Target, a peptidase from an unclassified Planktothrix: MVINTGDVTKTLPPQVDTKVRETVAKETGVIAKDIKIVEARQQTWPDTCLGLATTDEICGQMLVPGWRVVVSDGRQTWVYRTDIQGRIIRLESSELIFNINYD

Starting antibody Fv (H: heavy, L: light, each numbered sequentially; unprefixed residues are the target's): VH: QVQLVQSGGEVKKPGASVKVSCKASGYTFTDGTVSWVRQAPGQGLEWMGWIAIYDGKTKYAQKVQGRVSMTIDTHTSTANMELRSLRSDDTAVYYCAKVQFEDPSEEYGKEKMVWGQGTTVTVSS VL: DVVMTQSPLSLPVTLGQPASISCRSSQSLLDYEDINFLSWFQQRPGQSPRRLIYKASTRDSGVPDRFSGSGSGTDFTLKISRVEAEDVGVYYCMQYLQLPYTFGGGTKVEIK

Predicted structure:
Amino acid sequence: MVINTGDVTKTLPPQVDTKVRETVAKETGVIAKDIKIVEARQQTWPDTCLGLATTDEICGQMLVPGWRVVVSDGRQTWVYRTDIQGRIIRLESSELIFNINYD
Amino acid sequence: QVQLVQSGGEVKKPGASVKVSCKASGYTFTDGTVSWVRQAPGQGLEWMGWIAIYDGKTKYAQKVQGRVSMTIDTHTSTANMELRSLRSDDTAVYYCAKVQFEDPSEEYGKEKMVWGQGTTVTVSS
Amino acid sequence: DVVMTQSPLSLPVTLGQPASISCRSSQSLLDYEDINFLSWFQQRPGQSPRRLIYKASTRDSGVPDRFSGSGSGTDFTLKISRVEAEDVGVYYCMQYLQLPYTFGGGTKVEIK
């Protein structure tokens, strides 16, 4: 896997890019123009819930090729997992970007 | 290509713990899952849980939940399963198994499941 | 828990003849992308299990084509087109859709 300037060289397919951006906007309220894809890596997941199932969730165990996508609005970073075509998109984590607050 | 070699058999008393190791040879653990399956003497197969290699997340069968811990050491390419508070009905052969793509250079190929040779754990007073 | 019921429990066969093993689940195993989350395993005497079939009908790598799987939903079949001496052992189906993943009780195939 090779990463080009500022983007992963195996860049997110446009279909998946679009679906990830739509999901981020819907779930976080961030305006689409403020969303940047910081990183995208191909990753194989352990089940149909992309390894993020809750205790009671039904997830068939199979290798699921997909993407791990890091997005940011400059203040916060979110990590999403997807299957290869973006039919499933799940939030893995989020965290505030470290900053120095001045009032 | 990947072979799974398990640690040797063990005899334990009730209340003790056992740790079974499962070491991959050939390639480094980087992706996929390791499952643990046990078989009591003269009985069928029982799934215990799996662990995802990428991030170490686990799913356990409810019957062993709270007594089992599964871990991955990517540096040594080793999966470990610890079963605590052993009872006589934990006497079984314990197997590890890994699902991988047949050709590691073609991640999206056909699957192959590889099994360890099994580790006999005997729990008796 | 999803109950997996195999039949027959014992299957004596003549070398070179076909064999057929049935597996029924208490719930449908058809889910994500129309996949049936059903596997078949072989365990030869004194050996580790070996996966033969996954997704109900896909052969694992290296499995001879005399083994085939079929079925969908709740009813599944493993067929061996021509039984060979090395096929002696116990065969298990397993569902891997819902936790805990569960095996059938096994079918012992032996040469008559």
């Amino acid at each position: 896997m090779v990463i080009n300037t500022g983007d992963v060289t195996k860049t997110l397919p446009p279909q998946v890019d679009t679906k990830v951006r739509e999901t981020v906007a819907k779930e976080t309220g961030v305006i689409a123009k403020d969303i940047k894809i910081v990183e995208a890596r191909q990753q194989t997941w352990p089940d149909t819930c992309l390894g993020l199932a809750t205790t009671d969730e039904i997830c068939g165990q199979m290798l699921v090729p997909g993407w791990r996508v890091v997005v940011s609005d400059g203040r916060q970073t979110w990590v999403y997992r997807t299957d290869i075509q973006g039919r499933i998109i799940r939030l893995e984590s989020s965290e505030l970007i470290f900053n120095i607050n001045y009032d | 290509q990947v072979q799974l070699v398990q640690s040797g058999g063990e005899v334990k008393k009730p209340g003790a713990s056992v740790k079974v190791s499962c070491k991959a040879s050939g390639y480094t653990f980087t992706d996929g899952t390791v499952s643990w399956v046990r078989q009591a003497p003269g009985q069928g197969l029982e799934w215990m849980g799996w662990i995802a290699i990428y991030d170490g997340k686990t799913k356990y069968a409810q019957k062993v939940q709270g007594r089992v811990s599964m871990t991955i050491d990517t540096h040594t390419s080793t999966a470990n399963m610890e079963l605590r508070s052993l009872r006589s009905d934990d006497t079984a052969v314990y197997y590890c198994a890994k699902v991988q793509f047949e050709d590691p250079s073609e991640e999206y190929g056909k699957e192959k499941m590889v099994w360890g040779q099994g580790t006999t754990v005997t729990v008796s007073s | 828990d999803v109950v997996m019921t195999q039949s027959p429990l014992s299957l004596p066969v003549t070398l070179g003849q076909p064999a057929s093993i049935s597996c029924r689940s208490s719930q449908s195993l058809l889910d994500y992308e129309d996949i049936n989350f059903l596997s078949w395993f072989q365990q030869r005497p004194g050996q580790s299990p070996r996966r033969l079939i996954y997704k109900a009908s896909t052969r694992d790598s290296g499995v001879p084509d005399r083994f085939s799987g079929s079925g969908s939903g709740t009813d599944f079949t493993l067929k061996i087109s021509r039984v060979e001496a090395e096929d002696v052992g116990v065969y298990y189906c397993m569902q891997y859709l819902q936790l805990p993943y569960t095996f059938g009780g096994g079918t012992k195939v032996e040469i008559k």

All structures and binding changes here are predicted and scored by computer, not measured in the lab.

## Design 1

H:Tyr54His with L:Phe37Tyr is predicted to be very harmful. In the start, H:Tyr54 (CDR-H2) lies against Gln43, Trp45 and Arg68, hydrogen bonding to the last, while L:Phe37 (CDR-L1) touches Thr48, Gly60 and Met62. The mutant cannot be placed reliably, so the cause is unclear.

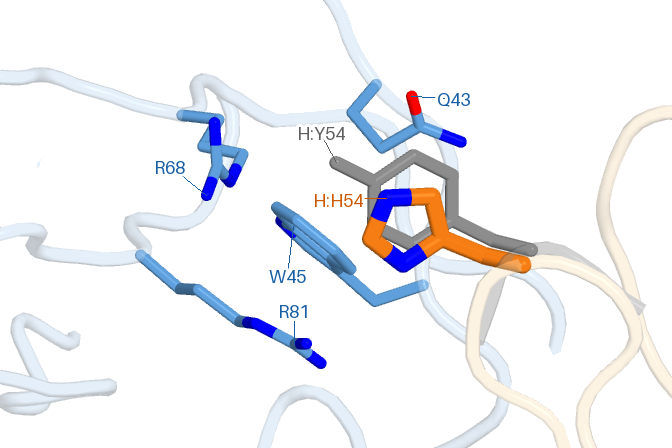
H:Tyr54His overlaid on the starting pose near Gln43, Trp45 and Arg68, with the old side chain gray, the new orange and target residues blue. In every panel, a dashed line is a polar contact in that particular model; some don't hold up in repeat predictions, and the text doesn't count them.

## Design 2

Together, H:Ser35Arg, H:Tyr54Pro and L:Tyr101Arg give a poorer predicted binder. H:Pro54 only grazes Gln43, giving up Trp45 and Arg68, and H:Arg35 loses the serine's hydrogen bond to Gln61. L:Arg101 bonds to the backbone of Gln61 instead of Cys59. Losing the ring at H:54 is one plausible cost.

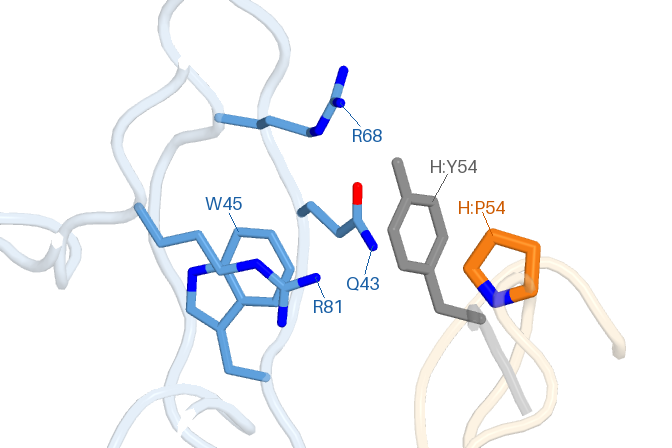
H:Tyr54Pro beside Gln43, Trp45 and Arg68.

## Design 3

H:Gly32Asp plus L:Ile35Phe is predicted to destabilize the complex severely. H:32 loses only a faint contact with Leu63, and L:35 still rests on Met62, so the contacts do not explain the drop.

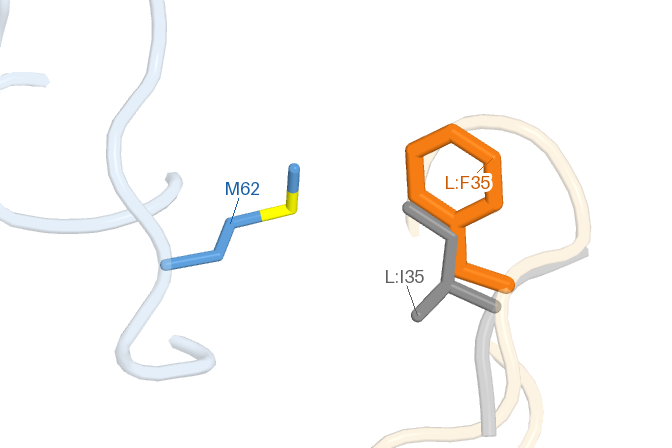
L:Ile35Phe beside Met62.

## Design 4

The pair L:Phe37Met and L:Tyr96Ala is far inferior by the score. It removes two rings, one against Thr48, Gly60 and Met62, the other in CDR-L3 against Gln61. Lost packing may be responsible, but the modelled pose is too uncertain to tell.

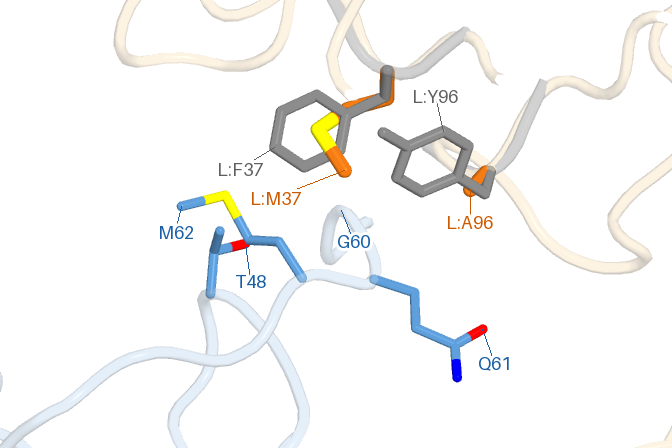
L:Phe37Met and L:Tyr96Ala near Thr48, Gly60, Gln61 and Met62.

## Design 5

H:Phe101Leu with L:Tyr101Thr is predicted to be helpful and becomes the parent sequence. In CDR-H3, the leucine keeps the nonpolar contacts with Leu63 and Pro65 and adds Thr44. L:Thr101 gives up a hydrogen bond to the Cys59 backbone but stays against Gln61, which now bonds to H:Trp50 instead of H:Ser35 and also meets L:Leu99. Smaller side chains may let the loops settle better, though neither mutation can be credited alone.

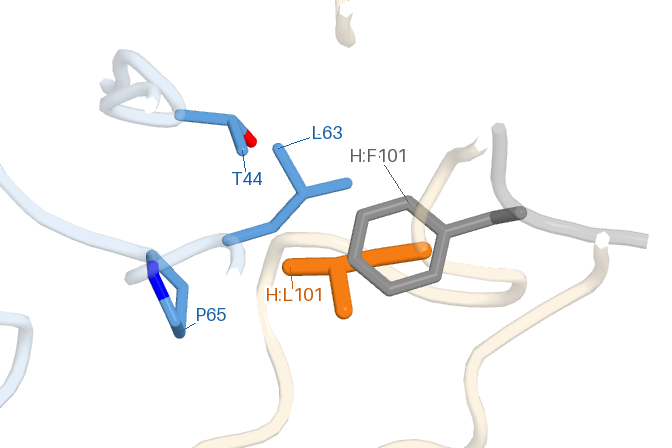
H:Phe101Leu beside Thr44, Leu63 and Pro65.

## Design 6

Combining H:Leu101Val and H:Glu107Gln is predicted to be harmless, with no gain, so the parent sequence stays. The shorter valine loses Thr44. H:Gln107 replaces the glutamate's bond to Gln85 with bonds to Asp83 and the backbone of Ile84 and Gln85. The two effects may cancel, or both may be small.

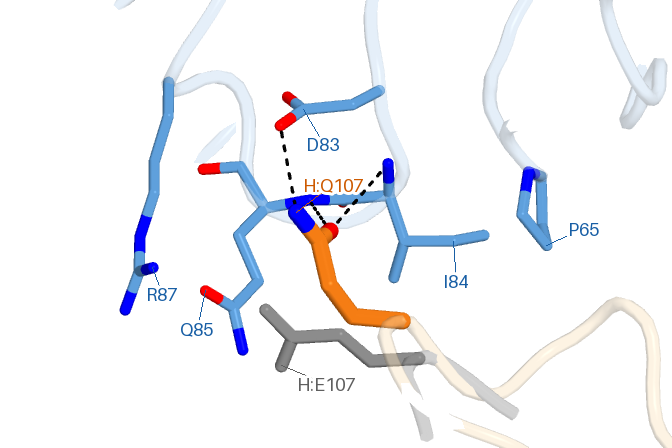
H:Glu107Gln near Asp83, Ile84 and Gln85.

## Design 7

L:Glu33Leu is predicted to destabilize the complex. The CDR-L1 glutamate forms a salt bridge with Arg87, whereas leucine finds no lasting partner, and neighbouring L:Tyr32 loses Thr48 and Met62. The bridge apparently outweighs any repulsion from nearby Asp83.

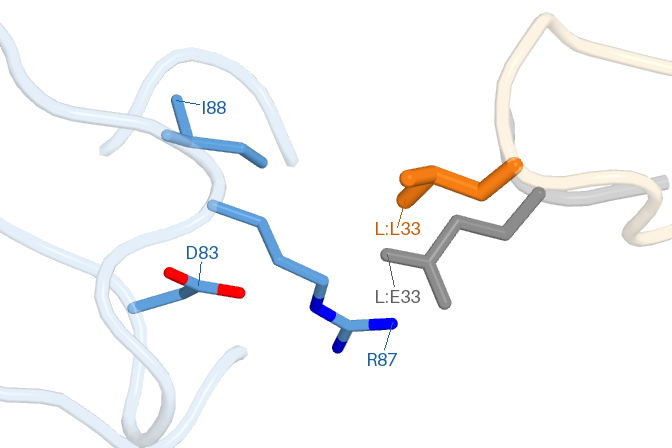
L:Glu33Leu near Asp83 and Arg87.

## Design 8

H:Lys57Ser with H:Leu101Arg scores level with the parent sequence and is not kept. Serine loses the lysine's hydrogen bond to the Gly51 backbone, which seems dispensable. H:Arg101 covers Thr44, Leu63 and Pro65 as leucine does, probably using its hydrocarbon stem.

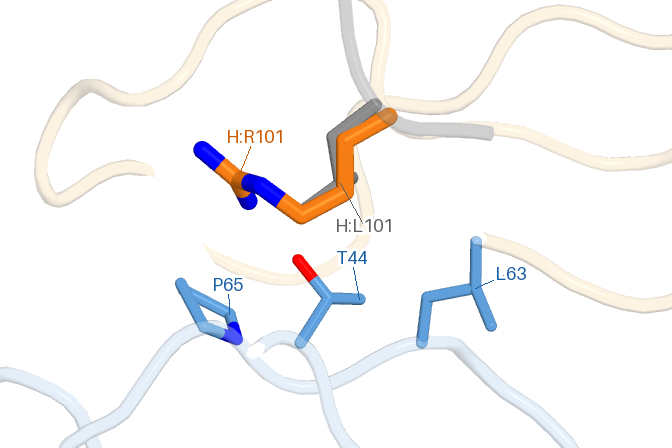
H:Leu101Arg beside Thr44, Leu63 and Pro65.

## Design 9

L:Tyr96Ser is predicted to be neutral and is not adopted. Serine still touches Gln61 and keeps the backbone-to-backbone hydrogen bond with it, which needs no ring. This hints that L:Phe37Met was the costlier mutation in design 4, although the parent sequence and the replacement both differ.

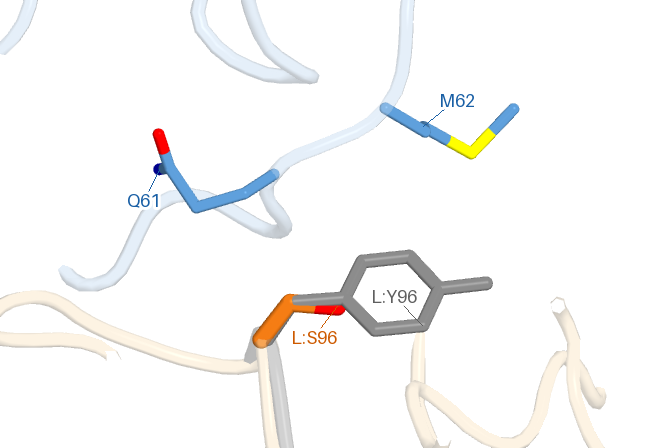
L:Tyr96Ser beside Gln61 and Met62.

## Design 10

With H:Gly32Tyr and L:Tyr96Pro, the antibody is a poorer predicted binder. H:Tyr32 gains packing on Thr44 and Leu63, and L:Pro96 retains the backbone bond to Gln61. However, H:Trp50 loses Pro46 and L:Thr101 loses Gln61. The added bulk or the rigid proline may displace surrounding residues.

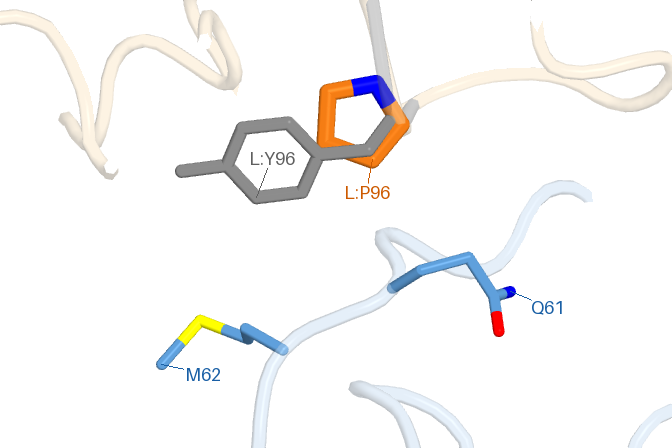
L:Tyr96Pro beside Gln61 and Met62.

## Design 11

H:Tyr54Phe is superior by the score and joins the parent sequence. Both rings lie against Gln43 and Trp45, so the contacts show no clear reason. The tyrosine's original bond to Arg68 is already absent by this stage, and removing an unpaired hydroxyl may make the ring easier to bury.

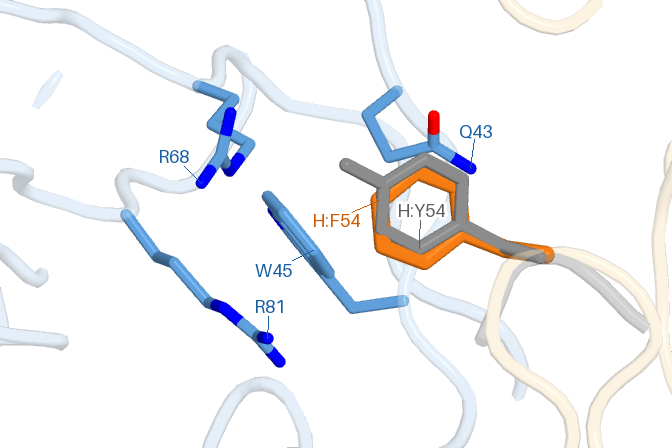
H:Tyr54Phe beside Gln43, Trp45 and Arg68.

## Design 12

H:Phe54Ser plus L:Leu97Ile is predicted to be harmful. Serine hydrogen bonds to Gln43 but abandons Trp45. In CDR-L3, the leucine's packing on Ile58 and backbone bond to Gly60 fade to glancing contacts, perhaps because isoleucine branches closer to the main chain. Either loss could account for the result.

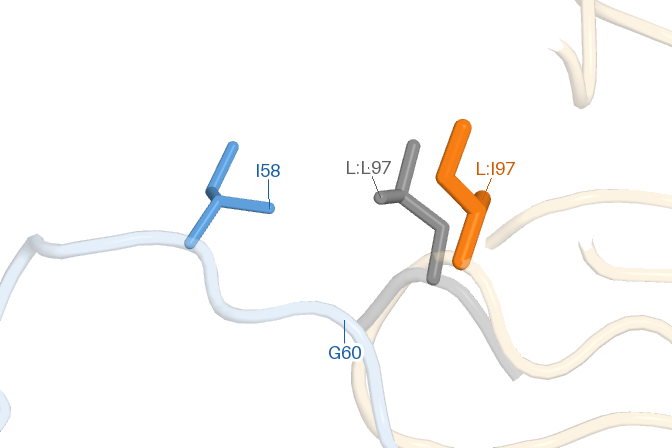
L:Leu97Ile near Ile58 and Gly60.

## Design 13

L:Leu97Met with L:Leu99Asn is inferior by the score. L:Asn99 stays against Gln61 and adds a hydrogen bond, but methionine, like isoleucine, loses the hold on Ile58 and Gly60. The repeated pattern suggests that leucine's shape suits L:97.

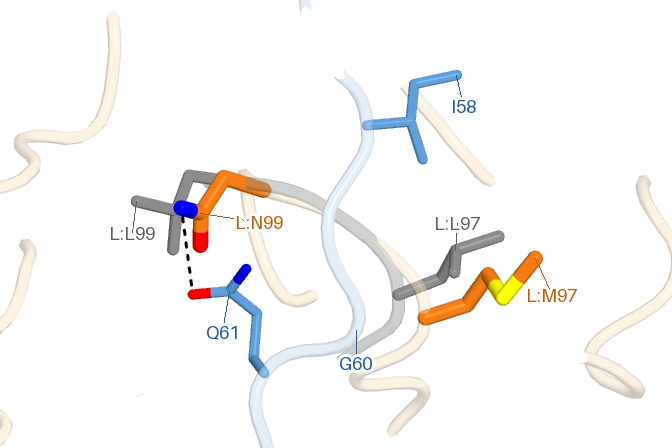
L:Leu97Met and L:Leu99Asn near Ile58, Gly60 and Gln61.

## Design 14

The combination of H:Ala52Ser, H:Ser105Gly and H:Tyr108Met is a poorer predicted binder. H:Ser52 loosens the alanine's contact with Pro46, H:Met108 loses the tyrosine's hydrogen bond to Arg87, and the H:Asp55 salt bridge to Arg81 disappears. H:105 is marginal before and after, so the other two mutations are likelier causes.

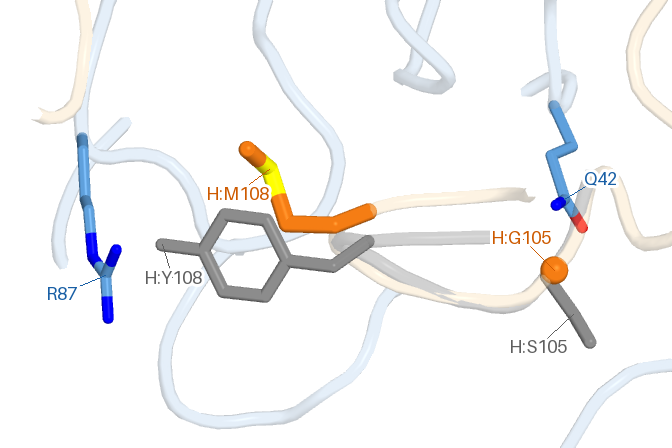
H:Ser105Gly and H:Tyr108Met near Gln42 and Arg87.

## Design 15

L:Tyr32Phe is predicted to make little difference, and the parent sequence keeps tyrosine. Either ring sits against Thr48, Met62 and Ile88, so the hydroxyl appears to add little.

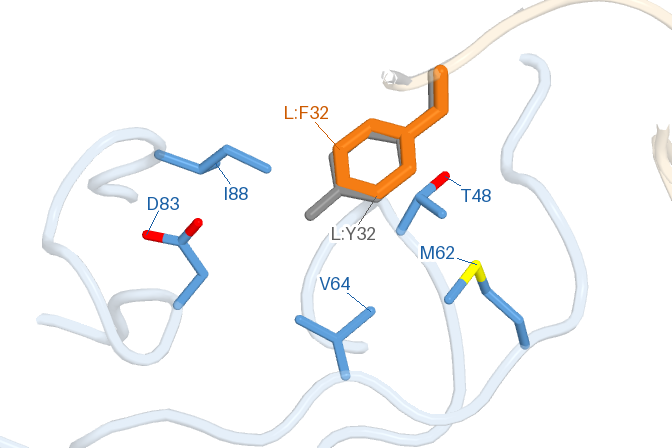
L:Tyr32Phe beside Thr48, Met62 and Ile88.

## Design 16

H:Val99Lys, L:Glu33Asp and L:Tyr96Phe together are predicted to stabilize the complex, and all are kept. In CDR-H3, lysine preserves the valine's packing on Leu63 and reaches the Gln61 backbone with a hydrogen bond. The shorter L:Asp33 holds the Arg87 salt bridge without the close approach to negatively charged Asp83. L:Phe96 keeps its Gln61 contacts and adds Met62. Any of these could outweigh the packing lost between L:Tyr32 and Met62 and between L:Leu97 and Ile58.

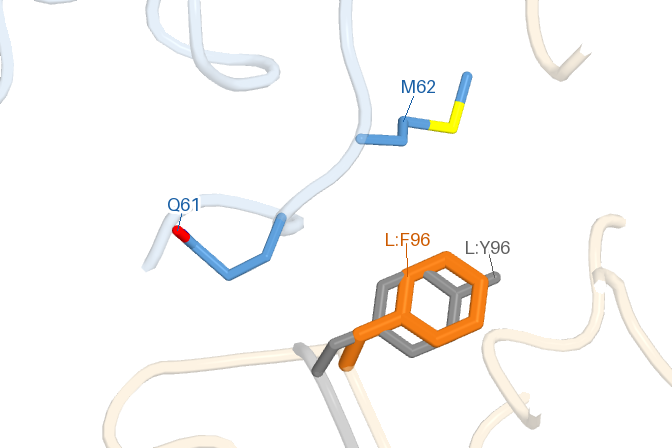
L:Tyr96Phe beside Gln61 and Met62.

## What the predictions favor

Design 16 is the best overall, a far better predicted binder than the start, with a confidently modelled interface. It carries H:Tyr54Phe, H:Val99Lys, H:Phe101Leu, L:Glu33Asp, L:Tyr96Phe and L:Tyr101Thr.

Final sequence: VH: QVQLVQSGGEVKKPGASVKVSCKASGYTFTDGTVSWVRQAPGQGLEWMGWIAIFDGKTKYAQKVQGRVSMTIDTHTSTANMELRSLRSDDTAVYYCAKKQLEDPSEEYGKEKMVWGQGTTVTVSS VL: DVVMTQSPLSLPVTLGQPASISCRSSQSLLDYDDINFLSWFQQRPGQSPRRLIYKASTRDSGVPDRFSGSGSGTDFTLKISRVEAEDVGVYYCMQFLQLPTTFGGGTKVEIK

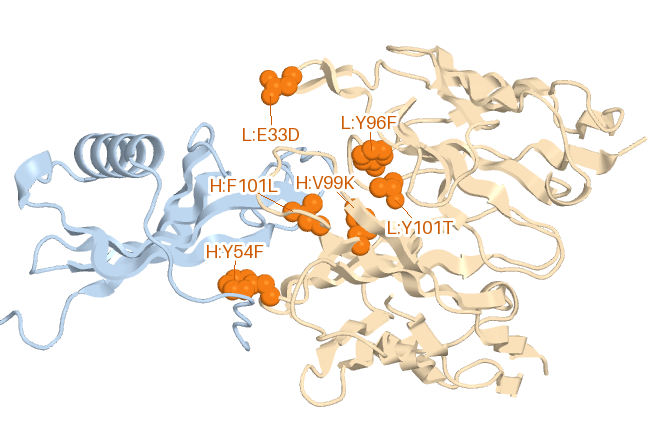
The final complex, with the target pale blue, the binder pale orange and mutated side chains as orange spheres.

The predictions favor a binder that surrounds target residues Gly60 to Leu63. Hydrogen bonds come from H:Trp50, H:Lys99 and the backbones of L:96 and L:97, with leucine preferred at L:97. L:Ile35, L:Phe37 and L:Phe96 give Met62 nonpolar cover, and the small L:Thr101 fits beside Gln61.

Elsewhere, the target's Trp45 favors an aromatic ring at H:54, with phenylalanine the best tried, and Pro46 is covered by H:Thr33, H:Trp50 and H:Ala52. Leu63 and Pro65 accept varied side chains with hydrocarbon surface at H:101. Acidic residues at L:33 and H:55 pair with Arg87 and Arg81.

The clearest thing to avoid is losing the acid at L:33. Replacing H:Gly32, L:Phe37 or L:Leu97, or removing the six-membered ring at H:54, also looks unfavorable, though these were tested only alongside other mutations. Extra hydrogen bonds do not reliably make up for lost packing.